# Designing a nanobody against a Roseivirga DUF4382 protein

The target is a DUF4382 domain-containing protein from Roseivirga.

Target sequence: MKKLILSTFALLLVLSCSDEPAPFEAYPQTHDIRFTIEASDKRGSEIDLDIEGDNLDISWRSSSNDNLPLDISYPNTTVAYLTIATINYRDLSEVQVGVPFEPYTIKMTIRVDDEIVESKEVTISESGQVDFVNYSFQ

Starting nanobody, numbered sequentially along the chain: QVKLEESGGGLVQAGGSLRLSCAASGRWGPLNNYGWFRQTPGKERELVAAIHLILDITHYADSVKGRFTISRDNAKSTVYLQMNSLKPEDTAVYYCAAGRRRRSYDYWGPGTQVTVSS

Folding the sequences together gives this model.
């Protein structure tokens, strides 16, 4: 009786301890991170990409206004707990006096290991409109 | 360029309440980390409260825990500091600060005076 009780109790404790791993202890992790922006029209843009965490500060900034479609990857990237990946978008469509702004759509997507983790489709309805998506590694 | 602007400071009696506001403008992407700092003459600025808008994490100095609450406005680029049960030692210039990273404060407001009379 004493051996059976001790064995059952120890087994239950081990199973309980491994049921839900602590997020912090699962890090660092290595992932492929990919940023894409698709657009319904060819428009000028300003784009910032960031991957930021305790061990990492990757940034990419557009150097011109001709950036669509965008497809940029960061393979084999080691991230810490609570690292954040971000796409920032700003419309730079040409503005002509007396010409109404023609709306268009963009689709911003963040992929981790080929899986979509964030996606946002946005109608750009005015000159200089801004938007963003982000994903946190938790 | 990012501009931070505090409001809501002023004179209040001990035991009273104030709500500070920090409005952000001029940045076309979100700042993720906001902090309220305070400073008295001859001392260094101290962090009072911080919030990370994406991770939804808050932090408070021990001297203000249970009395102060940092929060955000879902509809505006505005962060608040609700200050309850104010004490004379809370008298200081209060600064809003912000950055992209946790514990990173790259942008600062001009500050707002809070004076707590006994």
């Amino acid at each position: 009786m004493k051996k059976l009780i001790l064995s059952t109790f120890a087994l239950l404790l081990v199973l309980s301890c491994s049921d839900e791993p602590a997020p912090f202890e699962a890090y660092p992790q290595t992932h492929d991170i990919r940023f894409t922006i698709e657009a319904s029209d060819k428009r000028g843009s300003e784009i910032d990409l960031d991957i930021e965490g305790d061990n990492l500060d990757i940034s990419w900034r557009s150097s011109s206004n001709d950036n669509l479609p965008l497809d940029i990857s960061y393979p084999n990237t080691t991230v810490a707990y609570l690292t954040i990946a971000t796409i920032n978008y700003r419309d730079l469509s040409e503005v002509q006096v007396g010409v109404p702004f023609e709306p268009y759509t963009i689709k911003m997507t963040i992929r981790v290991d080929d899986e979509i983790v964030e996606s946002k489709e946005v109608t750009i309805s005015e000159s200089g409109q801004v938007d963003f998506v982000n994903y946190s590694f938790q | 360029q990012v501009k931070l602007e505090e409001s809501g400071g002023g004179l209040v009696q001990a035991g009273g309440s104030l709500r500070l506001s920090c409005a952000a403008s001029g940045r076309w992407g979100p700042l993720n980390n906001y902090g309220w700092f305070r400073q008295t003459p001859g001392k260094e600025r101290e962090l009072v409260a911080a919030i990370h808008l994406i991770l939804d994490i808050t932090h408070y100095a021990d001297s203000v825990k249970g009395r102060f609450t940092i929060s955000r406005d879902n509809a505006k680029s505005t962060v608040y500091l609700q200050m309850n049960s104010l004490k004379p030692e809370d008298t200081a210039v209060y600064y809003c600060a912000a950055g992209r990273r946790r514990r990173s404060y790259d942008y600062w407001g001009p500050g707002t005076q809070v004076t707590v009379s006994s």

However plausible they look, the structures and binding effects described here are all computed predictions, not measurements.

1. Does p.Pro30Tyr weaken or strengthen the nanobody's binding to the target? It strengthens predicted binding. In the binder's CDR1 loop, Pro30 rests against target Phe132. Tyrosine keeps that contact and adds a hydrogen bond from its backbone to target Asn88. Binder Trp28 gains contacts with target Ile47 and Asp48, and binder Arg102 settles against target Glu52. The benefit may come as much from removing proline's backbone constraints as from adding an aromatic ring. This variant becomes the baseline, the design that later mutations build on.

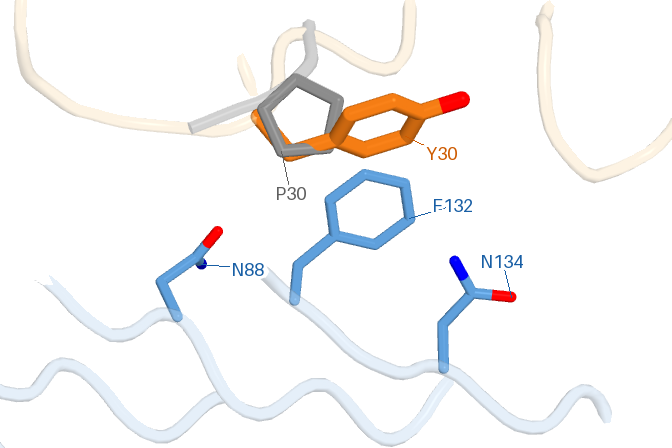
The p.Pro30Tyr site, with the old side chain in gray, the new one in orange, and target Asn88, Phe132 and Asn134 in blue. These views use one predicted model apiece and draw its polar contacts as dashes; only those that persist from model to model count as bonds in the text.

2. How does p.Leu55Tyr look for binding? Very poor: predicted binding deteriorates sharply. Binder Leu55, in CDR2, sits against the hydrophobic target residues Leu82 and Ile84. The variant cannot be placed reliably on the target, so its contacts are unknown, but tyrosine's larger ring and polar tip may fit this patch badly. Leu55 stays.

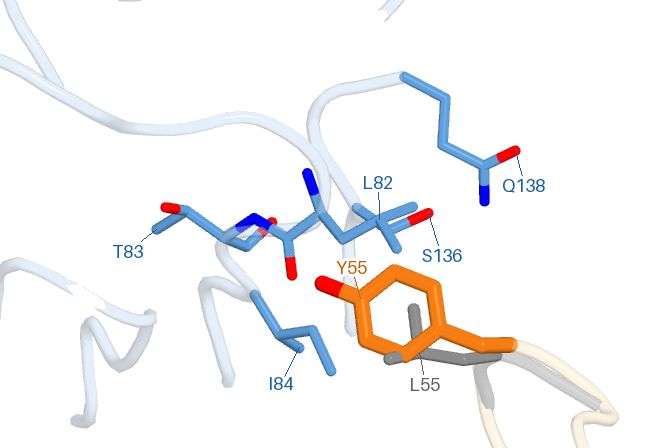
The p.Leu55Tyr variant laid onto the baseline pose, near target Leu82, Thr83 and Ile84.

3. Is the p.Leu55Arg variant going to bind the target worse? Yes, far worse in the prediction. A charged side chain replaces the leucine that meets target Leu82 and Ile84, and again no dependable complex emerges. Together with the tyrosine result, this suggests that the patch prefers a compact, nonpolar partner. The baseline is unchanged.

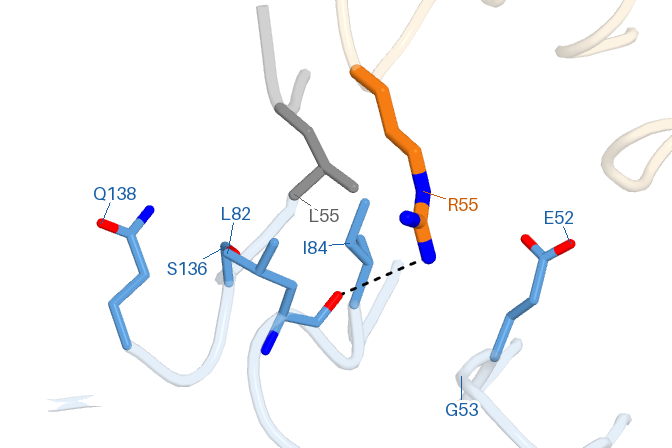
The p.Leu55Arg site, with target Glu52, Leu82 and Ile84.

4. Does the binder bind the target better with p.Arg100Trp? No, it is predicted to bind much worse. Binder Arg100, in CDR3, forms salt bridges with target Asp48 and Asp50, although it also lies near the positive target Arg61. Tryptophan would remove that repulsion, but it cannot form salt bridges, and the variant's placement is uncertain. Attraction to the aspartates probably outweighs the unfavorable neighbor, and Arg100 is kept.

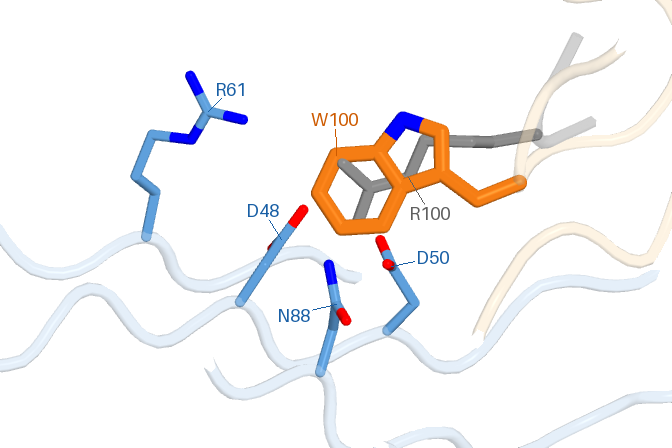
The p.Arg100Trp site, with target Asp48, Asp50 and Arg61.

5. Does p.Ile54Ala + p.Arg103Thr weaken or strengthen binding? It greatly weakens modelled binding. In the baseline, CDR2's Ile54 leans on target Ile84 and Asn134, while CDR3's Arg103 pairs with target Asp54. The mutations shrink a hydrophobic side chain and remove a charge, leaving no trustworthy pose. Either loss could be responsible, or both, and neither mutation is carried forward.

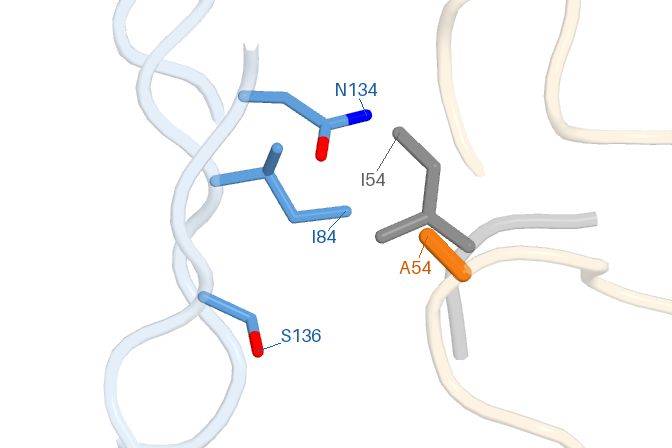
The p.Ile54Ala site, with target Ile84, Asn134 and Ser136.

6. How does p.Arg102Tyr look for binding? Poor, with a large predicted loss. Binder Arg102, in CDR3, forms salt bridges with target Glu52 and Asp54 and hydrogen bonds to the target backbone at Glu52 and Leu82. The variant yields no clear binding arrangement. A neutral ring with one hydroxyl probably cannot replace arginine's combination of charge and hydrogen bond donors, and the baseline stands.

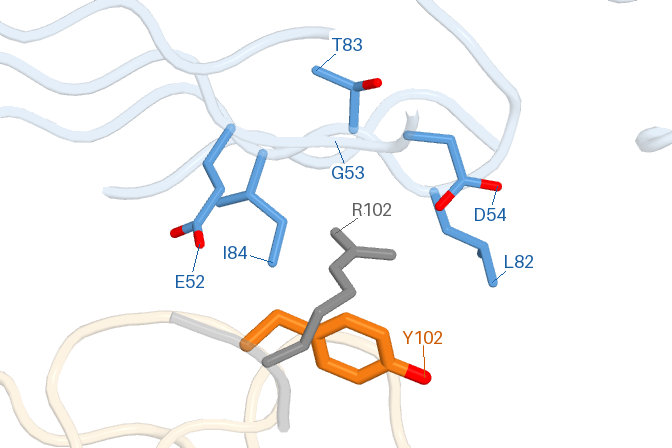
The p.Arg102Tyr site, with target Glu52, Asp54 and Leu82.

7. Is the p.Gly29Pro + p.Asn32Tyr variant going to bind worse? No, it is predicted to bind better. In CDR1, Gly29 only grazes target Asn88, and Asn32 has no consistent partner. Their replacements also make light contact, Pro29 with target Asp48 and Tyr32 with target Thr86. Binder Trp28 picks up target Val130, but the hydrogen bonds from binder Trp28 and Tyr30 disappear, as does Arg102's packing against target Glu52. These contacts do not clearly explain the gain, though proline might stiffen the loop in a useful shape. Both mutations join the baseline.

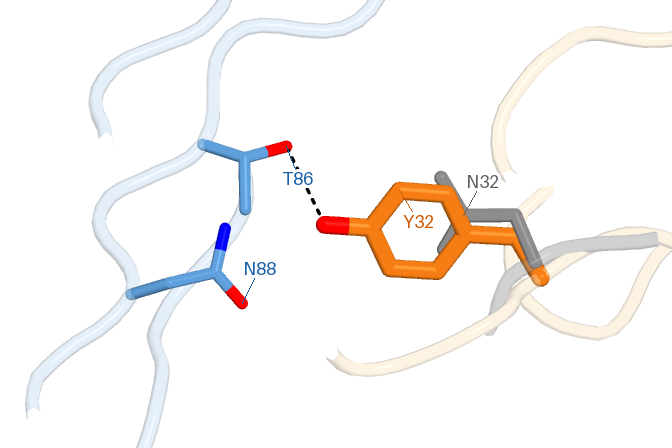
The p.Asn32Tyr site, with target Thr86 and Asn88.

8. Does the binder do better with p.Trp28Arg + p.Tyr32Phe? No, computed binding is far worse. Binder Trp28 covers a broad target surface that includes Glu46, Asp48, Asn88, Tyr89, Arg90 and Val130, whereas binder Tyr32 only brushes target Thr86. The variant has no reliable pose to inspect. Losing the large tryptophan ring is the likelier cause, but the paired mutations leave that unproven. Both are dropped.

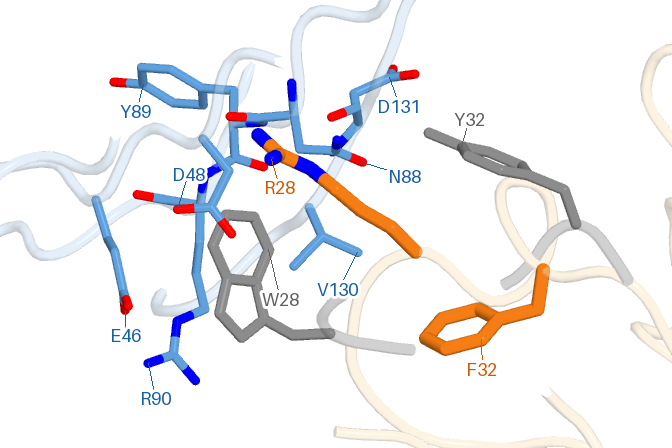
The p.Trp28Arg + p.Tyr32Phe variant laid onto the baseline pose, near target Glu46, Asn88, Arg90 and Val130.

9. Does p.Tyr30Val weaken or strengthen binding? It strengthens it, according to the prediction. Binder Tyr30 now lies against target Phe132 alone, while the smaller valine meets both Phe132 and Asn88. Binder Tyr32 also gains a hydrogen bond to target Asn88, and binder Arg102 regains its packing with target Glu52. Position 30 apparently needs no aromatic ring, and a compact side chain may let the loop sit more snugly. Val30 enters the baseline.

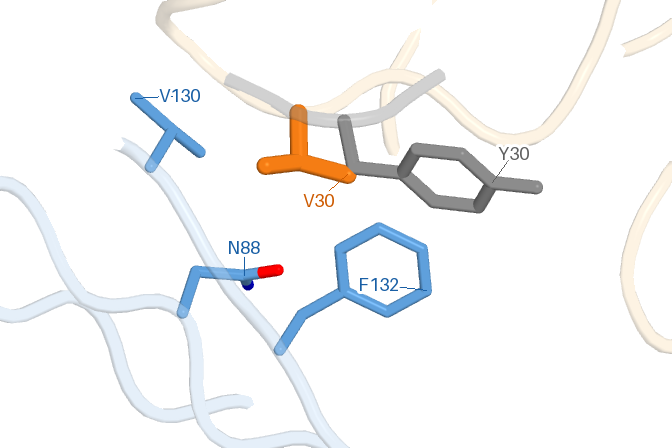
The p.Tyr30Val site, with target Asn88, Val130 and Phe132.

10. How does p.Ile54Leu look for binding? Unremarkable, with predicted binding about the same. Leucine touches target Ile84 and Asn134 just as isoleucine does. CDR1 trades some contacts: Val30 gains a backbone hydrogen bond to target Asn88, for instance, while Trp28 loses its hydrogen bond to target Glu46. Position 54 seems to accept either branching pattern, and the baseline keeps Ile54.

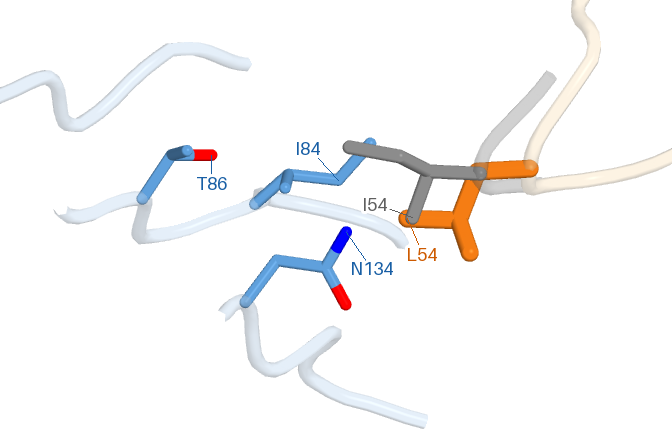
The p.Ile54Leu site, with target Ile84, Thr86 and Asn134.

11. Is the p.Ile54Leu + p.Arg101Thr variant going to bind worse? Yes, modelled binding is worse. Binder Arg101, in CDR3, forms salt bridges with target Asp50 and Asp57 and lies against Glu52. Threonine retains only the Glu52 contact. Binder Leu54 preserves its position's contacts and makes little difference alone in trial 10, so the lost salt bridges are the likely cause. The pair is set aside.

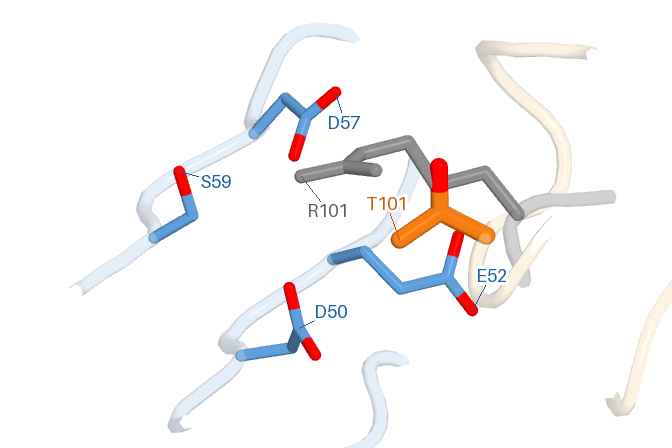
The p.Arg101Thr site, with target Asp50, Glu52 and Asp57.

12. Does the binder bind better with p.Leu53Ala? No, predicted binding falls steeply. Binder Leu53, in CDR2, has no persistent contact with the target, yet the alanine variant cannot be positioned with confidence. Interface contacts do not explain this result. Leucine may support the shape of its own loop or a neighboring one, and it stays in the baseline.

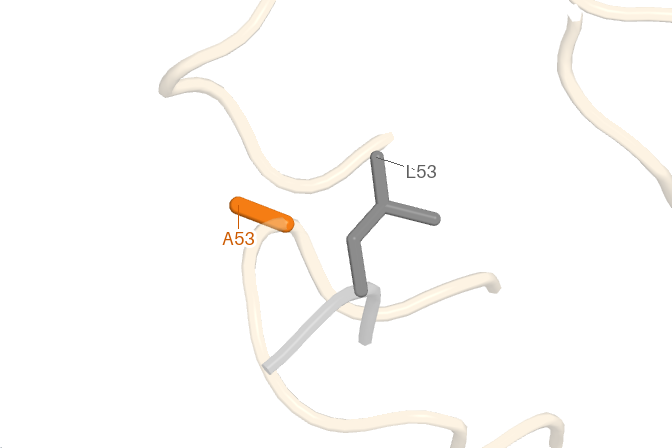
The p.Leu53Ala site, with no target residue close enough to be drawn.

13. Does p.Arg102Thr weaken or strengthen binding? It weakens predicted binding by a wide margin. Binder Arg102 holds target Glu52 through a salt bridge and hydrogen bonds to the target backbone at Glu52 and Leu82. Threonine manages a hydrogen bond to Glu52 and touches target Phe9, but loses the charge pairing and the link to Leu82. As with tyrosine, a hydroxyl seems a poor substitute for arginine's charged tip. Arg102 remains.

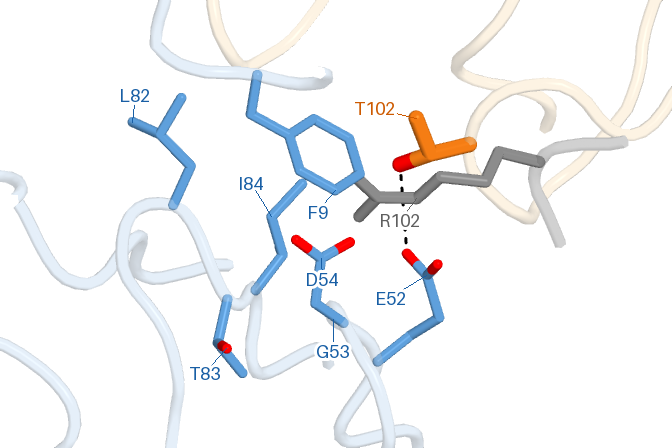
The p.Arg102Thr site, with target Phe9, Glu52 and Leu82.

14. How does p.Arg101Phe look for binding? Poor; computed binding deteriorates. Phenylalanine lies against target Asp50, Glu52 and Asp57, the same residues that binder Arg101 reaches, but forms no salt bridges. Since both a small polar residue and a large aromatic one fall short here, positive charge probably matters more than filling the space. The baseline keeps its arginine.

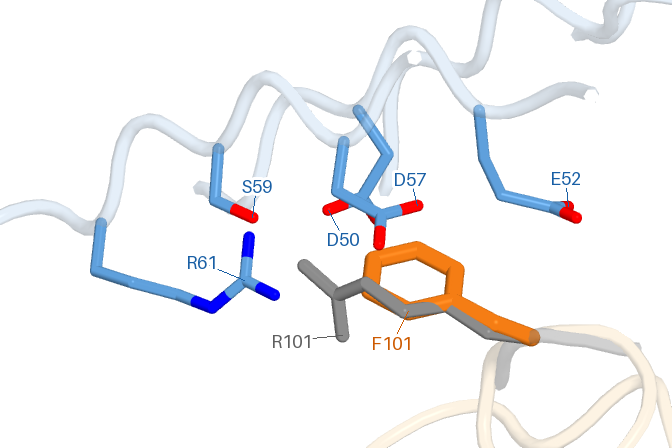
The p.Arg101Phe site, with target Asp50, Glu52, Asp57 and Arg61.

15. Is the p.Tyr32Ser + p.Ile54Val variant going to bind worse? No, it is expected to bind about equally. Serine gives up binder Tyr32's contacts with target Thr86 and Asn88, while valine still reaches target Ile84 and Asn134. Elsewhere, binder Arg100 loses its salt bridge to target Asp50 and its packing against Asp48, and binder Arg27 gains a salt bridge to target Glu126. These shifts may offset one another, and Tyr32 appears dispensable in this combination. Neither mutation is adopted.

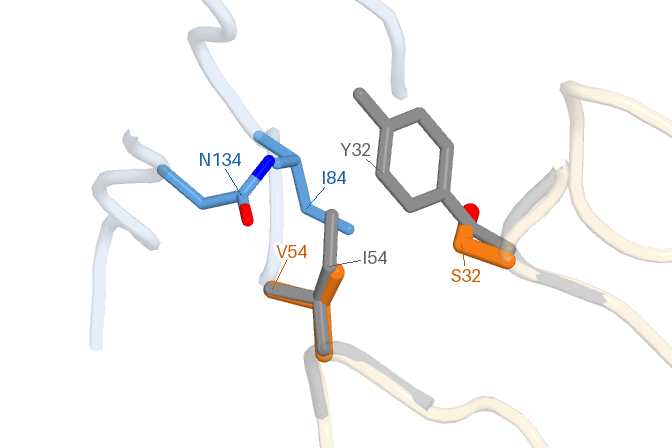
The p.Tyr32Ser + p.Ile54Val variant, with the baseline binder laid onto the new pose, near target Ile84 and Asn134.

16. Does the binder bind better with p.His52Val + p.Arg101Gln? No, far worse by prediction. Binder His52, in CDR2, only skims target Ile84, while binder Arg101 pairs with target Asp50 and Asp57. No convincing complex emerges for the variant. Neutral glutamine probably hurts, as other replacements at 101 do, but this drop is larger, so the histidine mutation may contribute too. The baseline holds.

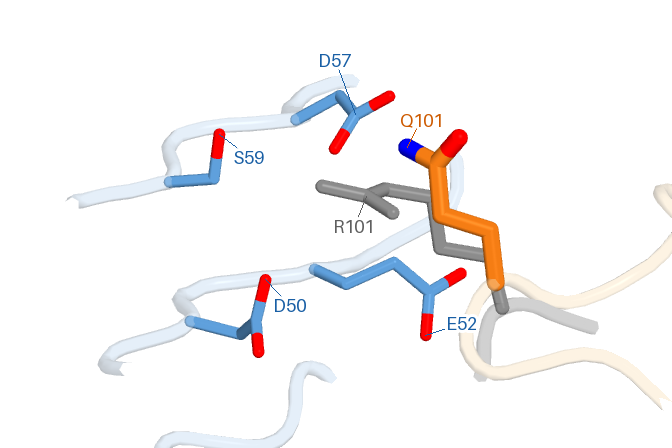
The p.Arg101Gln site, with the variant laid onto the baseline pose, near target Asp50, Glu52 and Asp57.

The best design is the one from trial 9, which differs from the start by p.Gly29Pro + p.Pro30Val + p.Asn32Tyr. Its predicted binding is far better than the starting nanobody's, and its interface is modelled with confidence.

Final sequence: QVKLEESGGGLVQAGGSLRLSCAASGRWPVLYNYGWFRQTPGKERELVAAIHLILDITHYADSVKGRFTISRDNAKSTVYLQMNSLKPEDTAVYYCAAGRRRRSYDYWGPGTQVTVSS

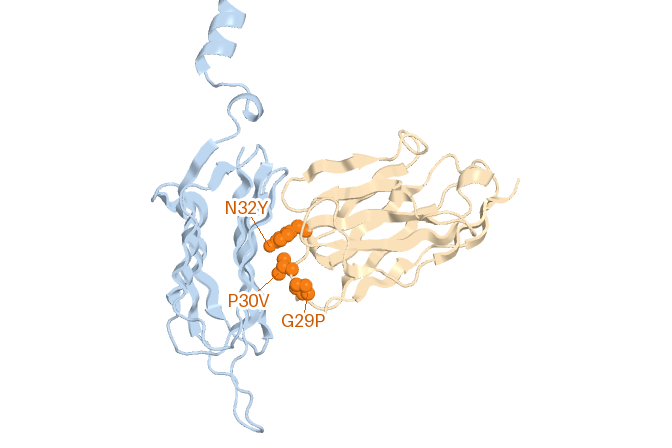
The whole final complex, with the target in pale blue, the binder in pale orange, and side chains that differ from the start as orange spheres.

For this target, the predictions favor a positively charged CDR3. Binder Arg100 through Arg103 meet an acidic surface formed by target Asp48, Asp50, Glu52, Asp54 and Asp57. Single mutations support arginine at 100, 101 and 102, with the largest losses at 100 and 102. The case for Arg103 rests on its salt bridge and a paired mutation.

In CDR2, the predictions favor aliphatic side chains against target Leu82 and Ile84: leucine at binder position 55, and isoleucine, leucine or apparently valine at 54. In CDR1, where all the improving mutations lie, they favor the broad ring of Trp28 and a compact valine at 30 against target Asn88 and Phe132. Binder Pro29 and Tyr32 help when introduced together, though their separate contributions are unresolved.

The changes to avoid, on these predictions, are neutralizing the CDR3 arginines, putting a bulky polar or charged residue at 55, and probably replacing Trp28. Trimming binder Leu53 to alanine is also costly, a reminder that a residue can matter without holding on to the target itself.